The binder covers a stretch of the bacterial UPF0235 protein A2V86_14375 where strands rich in isoleucine and leucine meet the end of a helix and loops bearing charged side chains. All structures and binding effects described here are computed, and none has been measured.

Target sequence: MENIILKVYLQPRSSKNEIVGPYRDGIKVKVTAPPVDEKANEALIRFLSKELGIPPSQVEIIKGQRSREKTLSISGIKNLVDLPNSSKCLDFKGKIH

Starting minibinder, 88 residues: DSEEERKRRTFFELLREMNELNNKMLNKLRELGETKKTQKLLGKVLYRRIKAEAIYRAFKRGPDGSLKKMREWIEKGKELHKEILALQ

Modelled complex:
Amino acid sequence: MENIILKVYLQPRSSKNEIVGPYRDGIKVKVTAPPVDEKANEALIRFLSKELGIPPSQVEIIKGQRSREKTLSISGIKNLVDLPNSSKCLDFKGKIH
Amino acid sequence: DSEEERKRRTFFELLREMNELNNKMLNKLRELGETKKTQKLLGKVLYRRIKAEAIYRAFKRGPDGSLKKMREWIEKGKELHKEILALQ
Repeated sequence: MENIILKVYLQPRSSKNEIVGPYRDGIKVKVTAPPVDEKANEALIRFLSKELGIPPSQVEIIKGQRSREKTLSISGIKNLVDLPNSSKCLDFKGKIH
Repeated sequence: DSEEERKRRTFFELLREMNELNNKMLNKLRELGETKKTQKLLGKVLYRRIKAEAIYRAFKRGPDGSLKKMREWIEKGKELHKEILALQ
């Protein structure tokens, strides 16, 4: 499985965590944590991994650790290709398990 | 077949269609390689994954608006797919 490289434009000190949407060559993400430190990075990783349905260990900041413009590597990404929860949500009869 | 069962079945058929379209776009973007254009389009496709999850969560609370939103996002995806294919 190849990694997906994703540009994230982070807006810290927001009222809530939120994926705002597409922005420039990536996505814009709001987090409540203070800016440009370990707390903001941790908040971004936790929030995005939850929203993508993958473990936090599969989301890595590879560039921009101290910048609002971050480059992420998202690994082990069956779920990004087979979304969402494909085995549970898409049974043969269309029922939720 | 109750109305709720029909709505649920229709929703999961649409969700499958949405996922298949998103996967097709992701696979094509990987094939085209990392450029400024393909990274921008990749961001759009990943955002669609997030929207699909949000629509699914909303469907679990009440199905009526979710069918309309899923259809709307599928049509948006078809337009995005055309944009990606034009990069070939």

Every swap is in the binder, and each mutant is compared with the parent, the best design so far.

## Position 15

What does lysine in place of Leu15 do in the first helix?

Result: Computed binding goes up. The leucine lay against target Pro84 and Leu90, while the lysine only grazes Ser87, Lys88 and Cys89. The binder shifts, bringing its Glu34 onto target Ile5 and breaking its Arg57 salt bridge to target Glu51. These contacts do not readily explain the gain. Lys15 is carried forward.

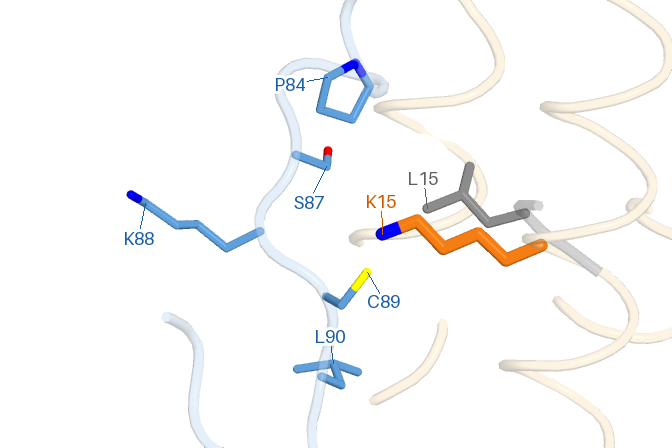
Lysine (orange) in place of Leu15 (gray), with target Pro84, Ser87, Lys88, Cys89 and Leu90 in blue. Throughout, dashed lines are the polar contacts of just the one model drawn; a bond that most other predictions lack is treated as absent in the text.

## Positions 40 and 47

How does the second helix take glutamine in place of Lys40 and methionine in place of Tyr47?

Result: The mutant is strongly disfavored by the calculation. It cannot be placed reliably on the target. In the parent, Lys40 skims target Arg24 and Asp25, while Tyr47 covers target Ile19, Gly21 and Pro22. Losing that broad ring is a plausible cause, though the swaps are not separated.

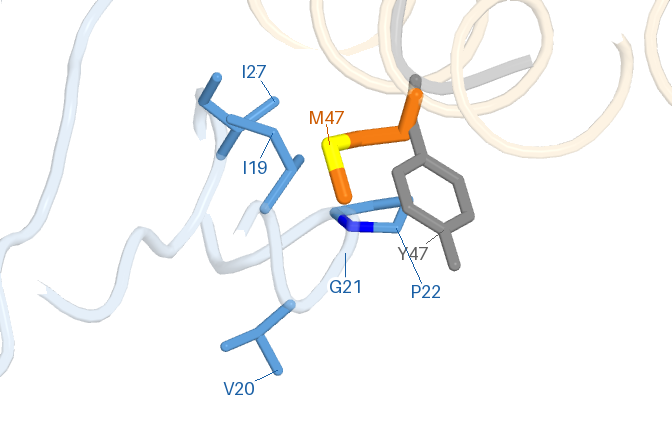
Methionine in place of Tyr47, overlaid on the parent's pose beside target Ile19, Gly21 and Pro22.

## Position 40

What about isoleucine in place of Lys40?

Result: Predicted affinity is higher. Where the lysine hardly reached the target loop, isoleucine rests against its Asp25. A compact, branched side chain may fit here better than a long, flexible one, even beside an acid. Ile40 joins the parent.

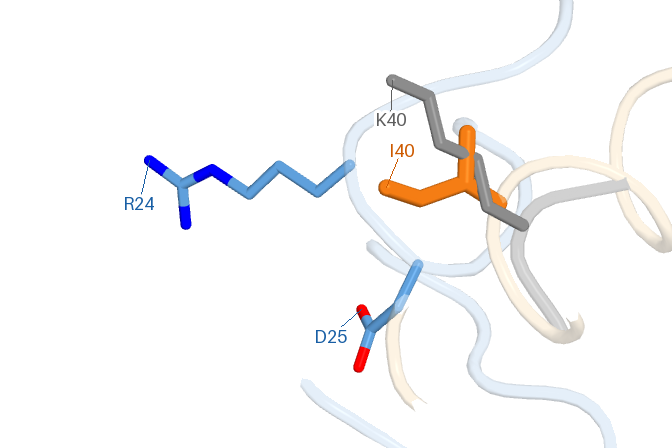
Isoleucine in place of Lys40, with target Arg24 and Asp25.

## Position 30

What follows from glutamine in place of Arg30, late in the first helix?

Result: This mutant outperforms the parent in silico. Arginine leaned on target Ile4 and Lys78, whereas glutamine hydrogen-bonds to Lys78 and the backbone of Met1 and Asn3. The binder shifts, and its Leu26 and Asn27 also engage Lys78. A neutral amide that can accept hydrogen bonds probably suits this lysine better than another positive charge. Gln30 is kept.

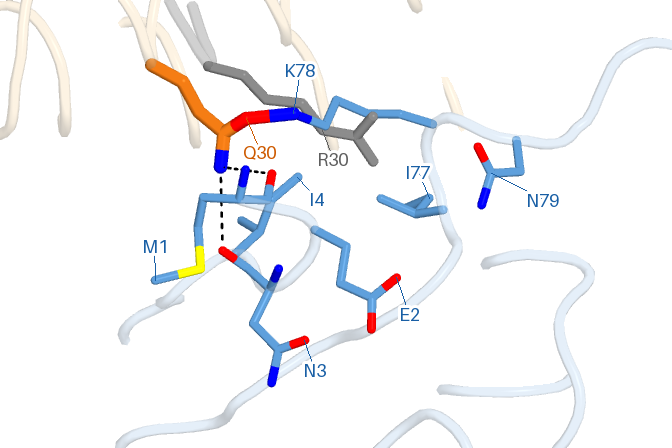
Glutamine in place of Arg30, with target Met1, Asn3, Ile4 and Lys78.

## Positions 15 and 26

How does the first helix fare with arginine in place of Lys15 and tryptophan in place of Leu26?

Result: Computed binding goes down. Lys15 only brushed target Asp82, while arginine bonds to the backbone of target Ser87. Tryptophan keeps leucine's contact with target Ile4 and spreads along Ile77 to Leu80. However, binder Asn27 and Gln30 lose their hydrogen bonds to target Lys78, which may outweigh the added packing. Neither swap is kept.

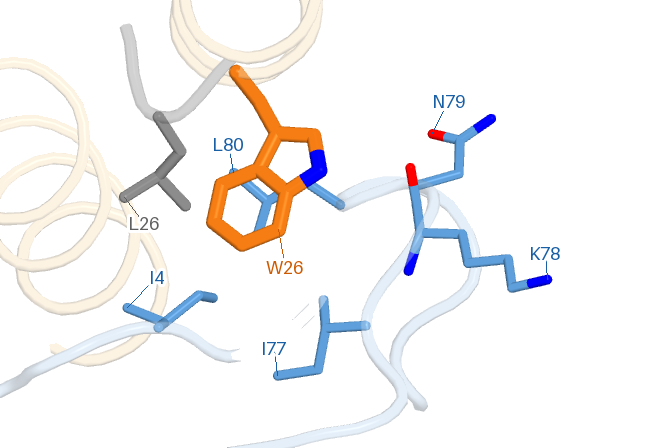
Tryptophan in place of Leu26, with target Ile4 and Ile77 to Leu80.

## Positions 19 and 47

What happens with tyrosine in place of Asn19, in the first helix, and glutamate in place of Tyr47?

Result: Predicted affinity is far lower. Position 19 trades a hydrogen bond to target Asp82 for packing against Leu80 and Val81. Glutamate at 47 still meets target Gly21 and Pro22 but loses Ile19. A charge probably suits this nonpolar patch poorly, although either swap could be responsible.

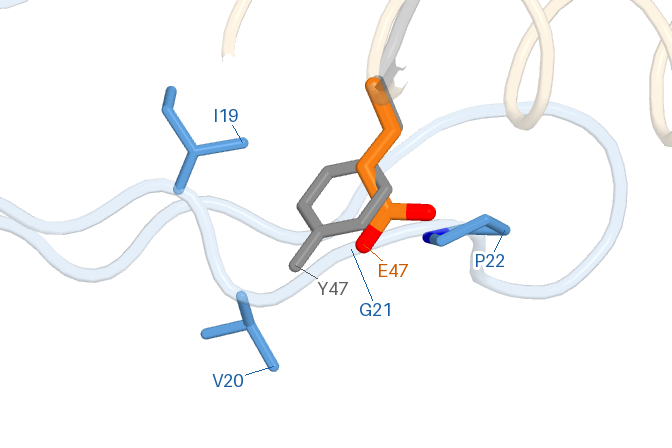
Glutamate in place of Tyr47, with target Ile19 to Pro22.

## Positions 42 and 43

In the second helix, what comes of valine in place of Leu42 and tyrosine in place of Gly43?

Result: The pair underperforms badly in silico. No dependable bound arrangement emerges. The parent's Leu42 touches target Ile4, and its Gly43 lies just within reach of target Pro22, Gly26 and Ile27. Valine may be too short, tyrosine too bulky, or both.

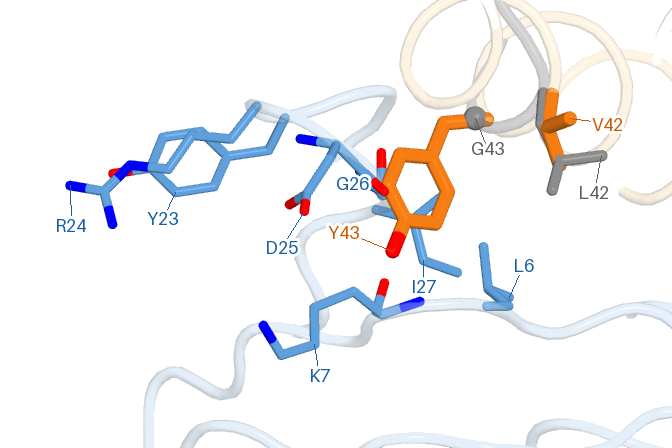
Valine in place of Leu42 and tyrosine in place of Gly43, overlaid on the parent's pose near target Leu6, Gly26 and Ile27.

## Positions 19 and 46

What should we expect from serine in place of Asn19 and arginine in place of Leu46?

Result: Computed binding drops steeply. The mutant's position on the target is uncertain. In the parent, Asn19 bonds to target Asp82, and Leu46, on the second helix, sits against target Leu6. Burying a charge there would probably be costly, but the serine may also contribute.

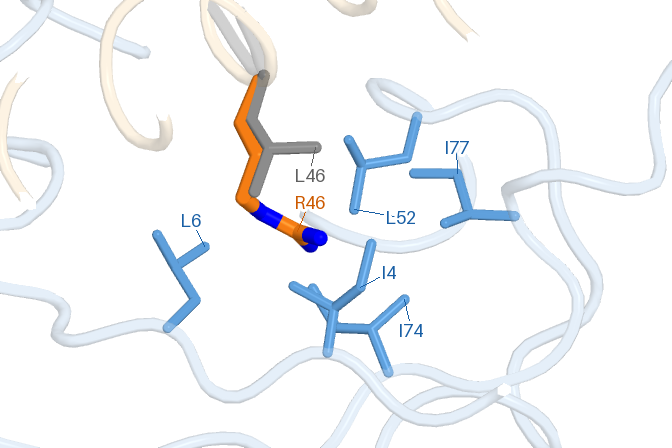
Arginine in place of Leu46, overlaid on the parent's pose among target Ile4, Leu6, Leu52, Ile74 and Ile77.

## Position 43

What does lysine in place of Gly43 do by itself?

Result: The calculation strongly disfavors it. Glycine's light contact with target Pro22, Gly26 and Ile27 gives way to a complex that cannot be modelled with confidence. This single swap suggests that the helix passes too close to the target to fit a long side chain.

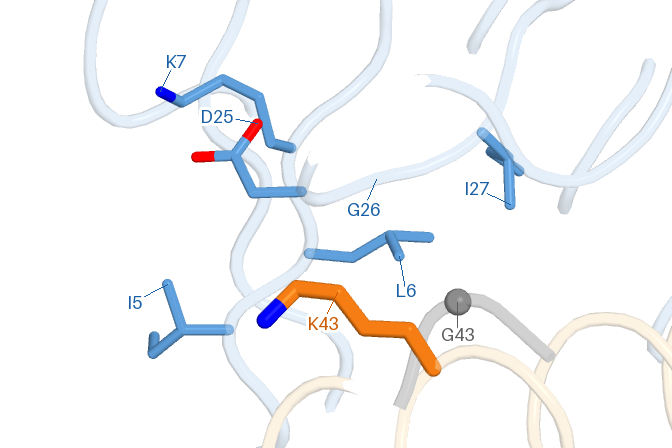
Lysine in place of Gly43, with target Leu6, Asp25, Gly26 and Ile27.

## Position 27

How does histidine in place of Asn27, in the first helix, compare?

Result: Predicted affinity is about the same. Asparagine hydrogen-bonded to target Lys78, while histidine lies against that residue and bonds to its backbone and to Asn79. Binder Arg49 loses a bond to the backbone of target Ile77, so gains and losses may cancel. The parent keeps Asn27.

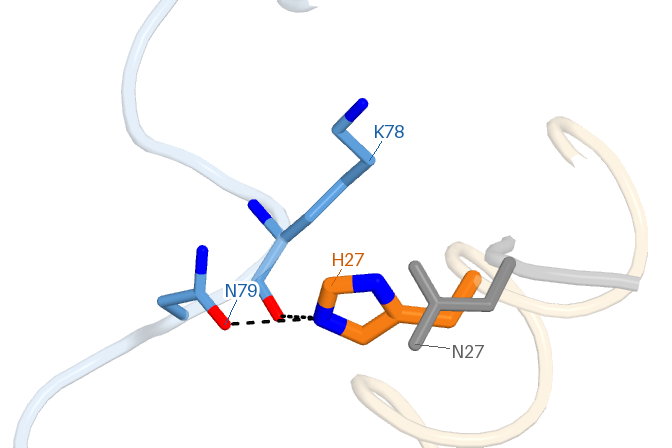
Histidine in place of Asn27, with target Lys78 and Asn79.

## Positions 15 and 46

Where do leucine in place of Lys15 and isoleucine in place of Leu46 lead?

Result: The mutant is favored by the calculation. Lysine was only glancing off target Asp82, whereas leucine settles against Leu83. Position 46 stays on target Leu6. As the binder shifts, its Phe12 gains target Pro84 and Cys89, and its Leu42 gains target Leu6. Better nonpolar packing is a likely reason, but neither swap can be credited alone, especially as lysine outranked leucine earlier. Both are carried forward.

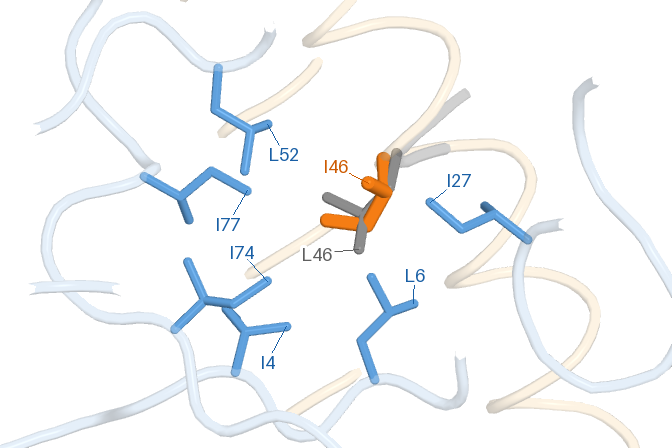
Isoleucine in place of Leu46, with target Ile4, Leu6, Ile27 and Leu52.

## Position 43 again

What is the effect of methionine in place of Gly43?

Result: Computed binding falls sharply. Glycine sat lightly against target Leu6, Pro22, Gly26 and Ile27, and the mutant finds no convincing placement. Since uncharged methionine fares like lysine, size is a likelier problem than charge.

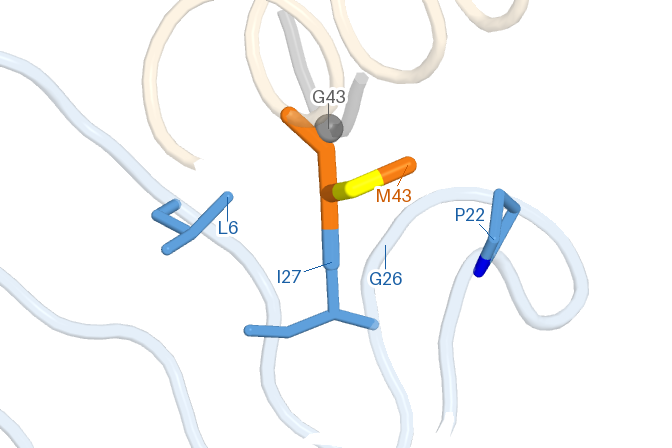
Methionine in place of Gly43, with target Leu6, Pro22, Gly26 and Ile27.

## Positions 7 and 65

What about arginine in place of Lys7, early in the first helix, and valine in place of Gly65, in a loop?

Result: Together they outperform the parent in silico. Neither old residue had a lasting target contact. Arginine now lies along target Ile96 and bonds to its backbone, while valine makes backbone-to-backbone hydrogen bonds with target Lys95 and His97. Binder Phe11 gains target Ile96, and binder Tyr56 and Phe59 gain target Phe92. Valine may encourage an extended backbone that pairs with the target's tail, though its share is not isolated. Both swaps enter the parent.

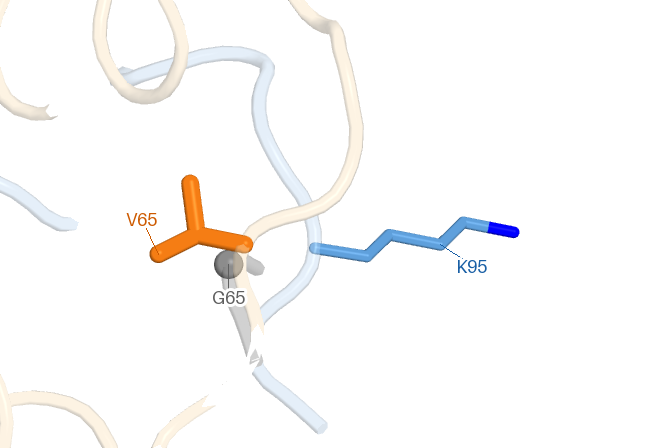
Valine in place of Gly65 near target Lys95, with the old binder overlaid on the new pose.

## Position 67

In the third helix, what does lysine in place of Leu67 bring?

Result: Computed binding is essentially unchanged. Leucine touched target Ile96 and His97 and paired with the latter's backbone, but lysine holds no consistent contact. Binder Arg7 and Phe11 also let go of target Ile96. The contacts do not explain why this costs so little. Leu67 stays.

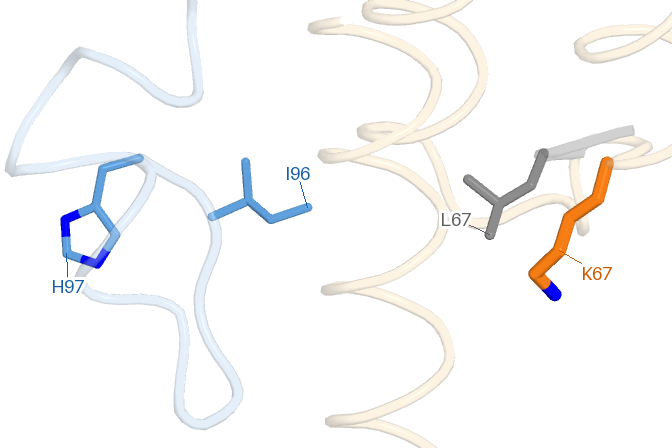
Lysine in place of Leu67, with target Ile96 and His97.

## Position 59

And histidine in place of Phe59, late in the second helix?

Result: The mutant is roughly level with the parent in silico. Phenylalanine lay against target Phe92, Gly94 and Ile96, and histidine maintains none of this. Binder Arg7 and Phe11 again release Ile96, while binder Glu53 gains target Glu51. These tail contacts may count for less than their extent suggests. Phe59 is retained.

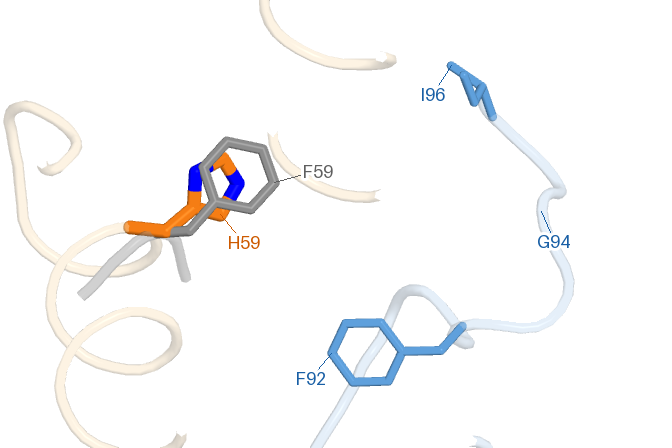
Histidine in place of Phe59, with target Phe92, Gly94 and Ile96.

## Positions 39 and 43

How does the second helix respond to tyrosine in place of Gln39 and valine in place of Gly43?

Result: Predicted affinity is much lower. Position 39 exchanges a hydrogen bond to the target backbone at Ile5 for bonds at Lys7 and Asp25. Valine presses on target Gly26 and Ile27, which glycine only skimmed. The binder shifts and loses contacts with target Ser86 and Ile96. Crowding at 43 would fit the other mutants there, though the tyrosine may share the blame.

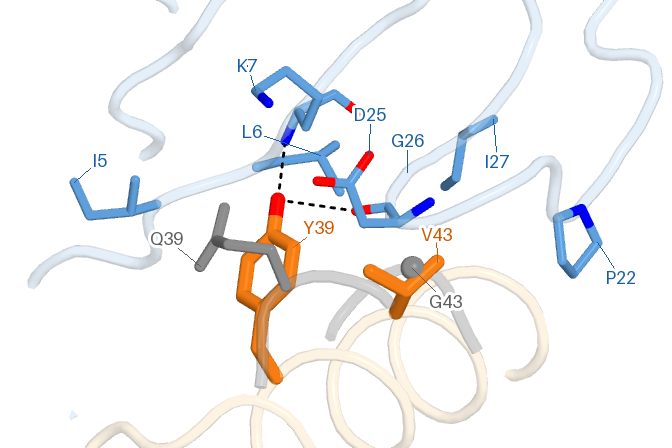
Tyrosine in place of Gln39 and valine in place of Gly43, with target Ile5, Lys7 and Asp25 to Ile27.

## What the predictions favor

The best design carries Arg7, Gln30, Ile40, Ile46 and Val65, with position 15 back at leucine. Its interface is modelled with confidence, and it far outperforms the start in silico.

Final sequence: DSEEERRRRTFFELLREMNELNNKMLNKLQELGETKKTQILLGKVIYRRIKAEAIYRAFKRGPDVSLKKMREWIEKGKELHKEILALQ

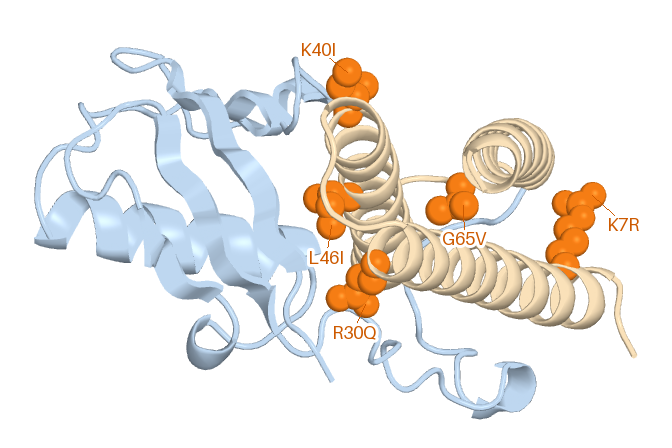
The final complex, with the target pale blue, the binder pale orange and side chains that differ from the start as orange spheres.

The predictions favor a second helix lying close against the target's nonpolar strands, with glycine at 43, an aliphatic side chain at 46 facing target Leu6, and tyrosine at 47 over target Ile19, Gly21 and Pro22. Isoleucine is preferred to lysine at 40. On the first helix, they favor neutral hydrogen-bonding groups at 27 and 30 around target Lys78. Binder Arg7 and Val65 are favored as a pair at the target's tail, while 59 and 67 each tolerate the polar swap tried.

Above all, the calculations argue against adding a side chain at 43. Less certainly, because the evidence comes from paired swaps, they argue against a charge at 46, a bulky ring at 26 and removing the tyrosine at 47.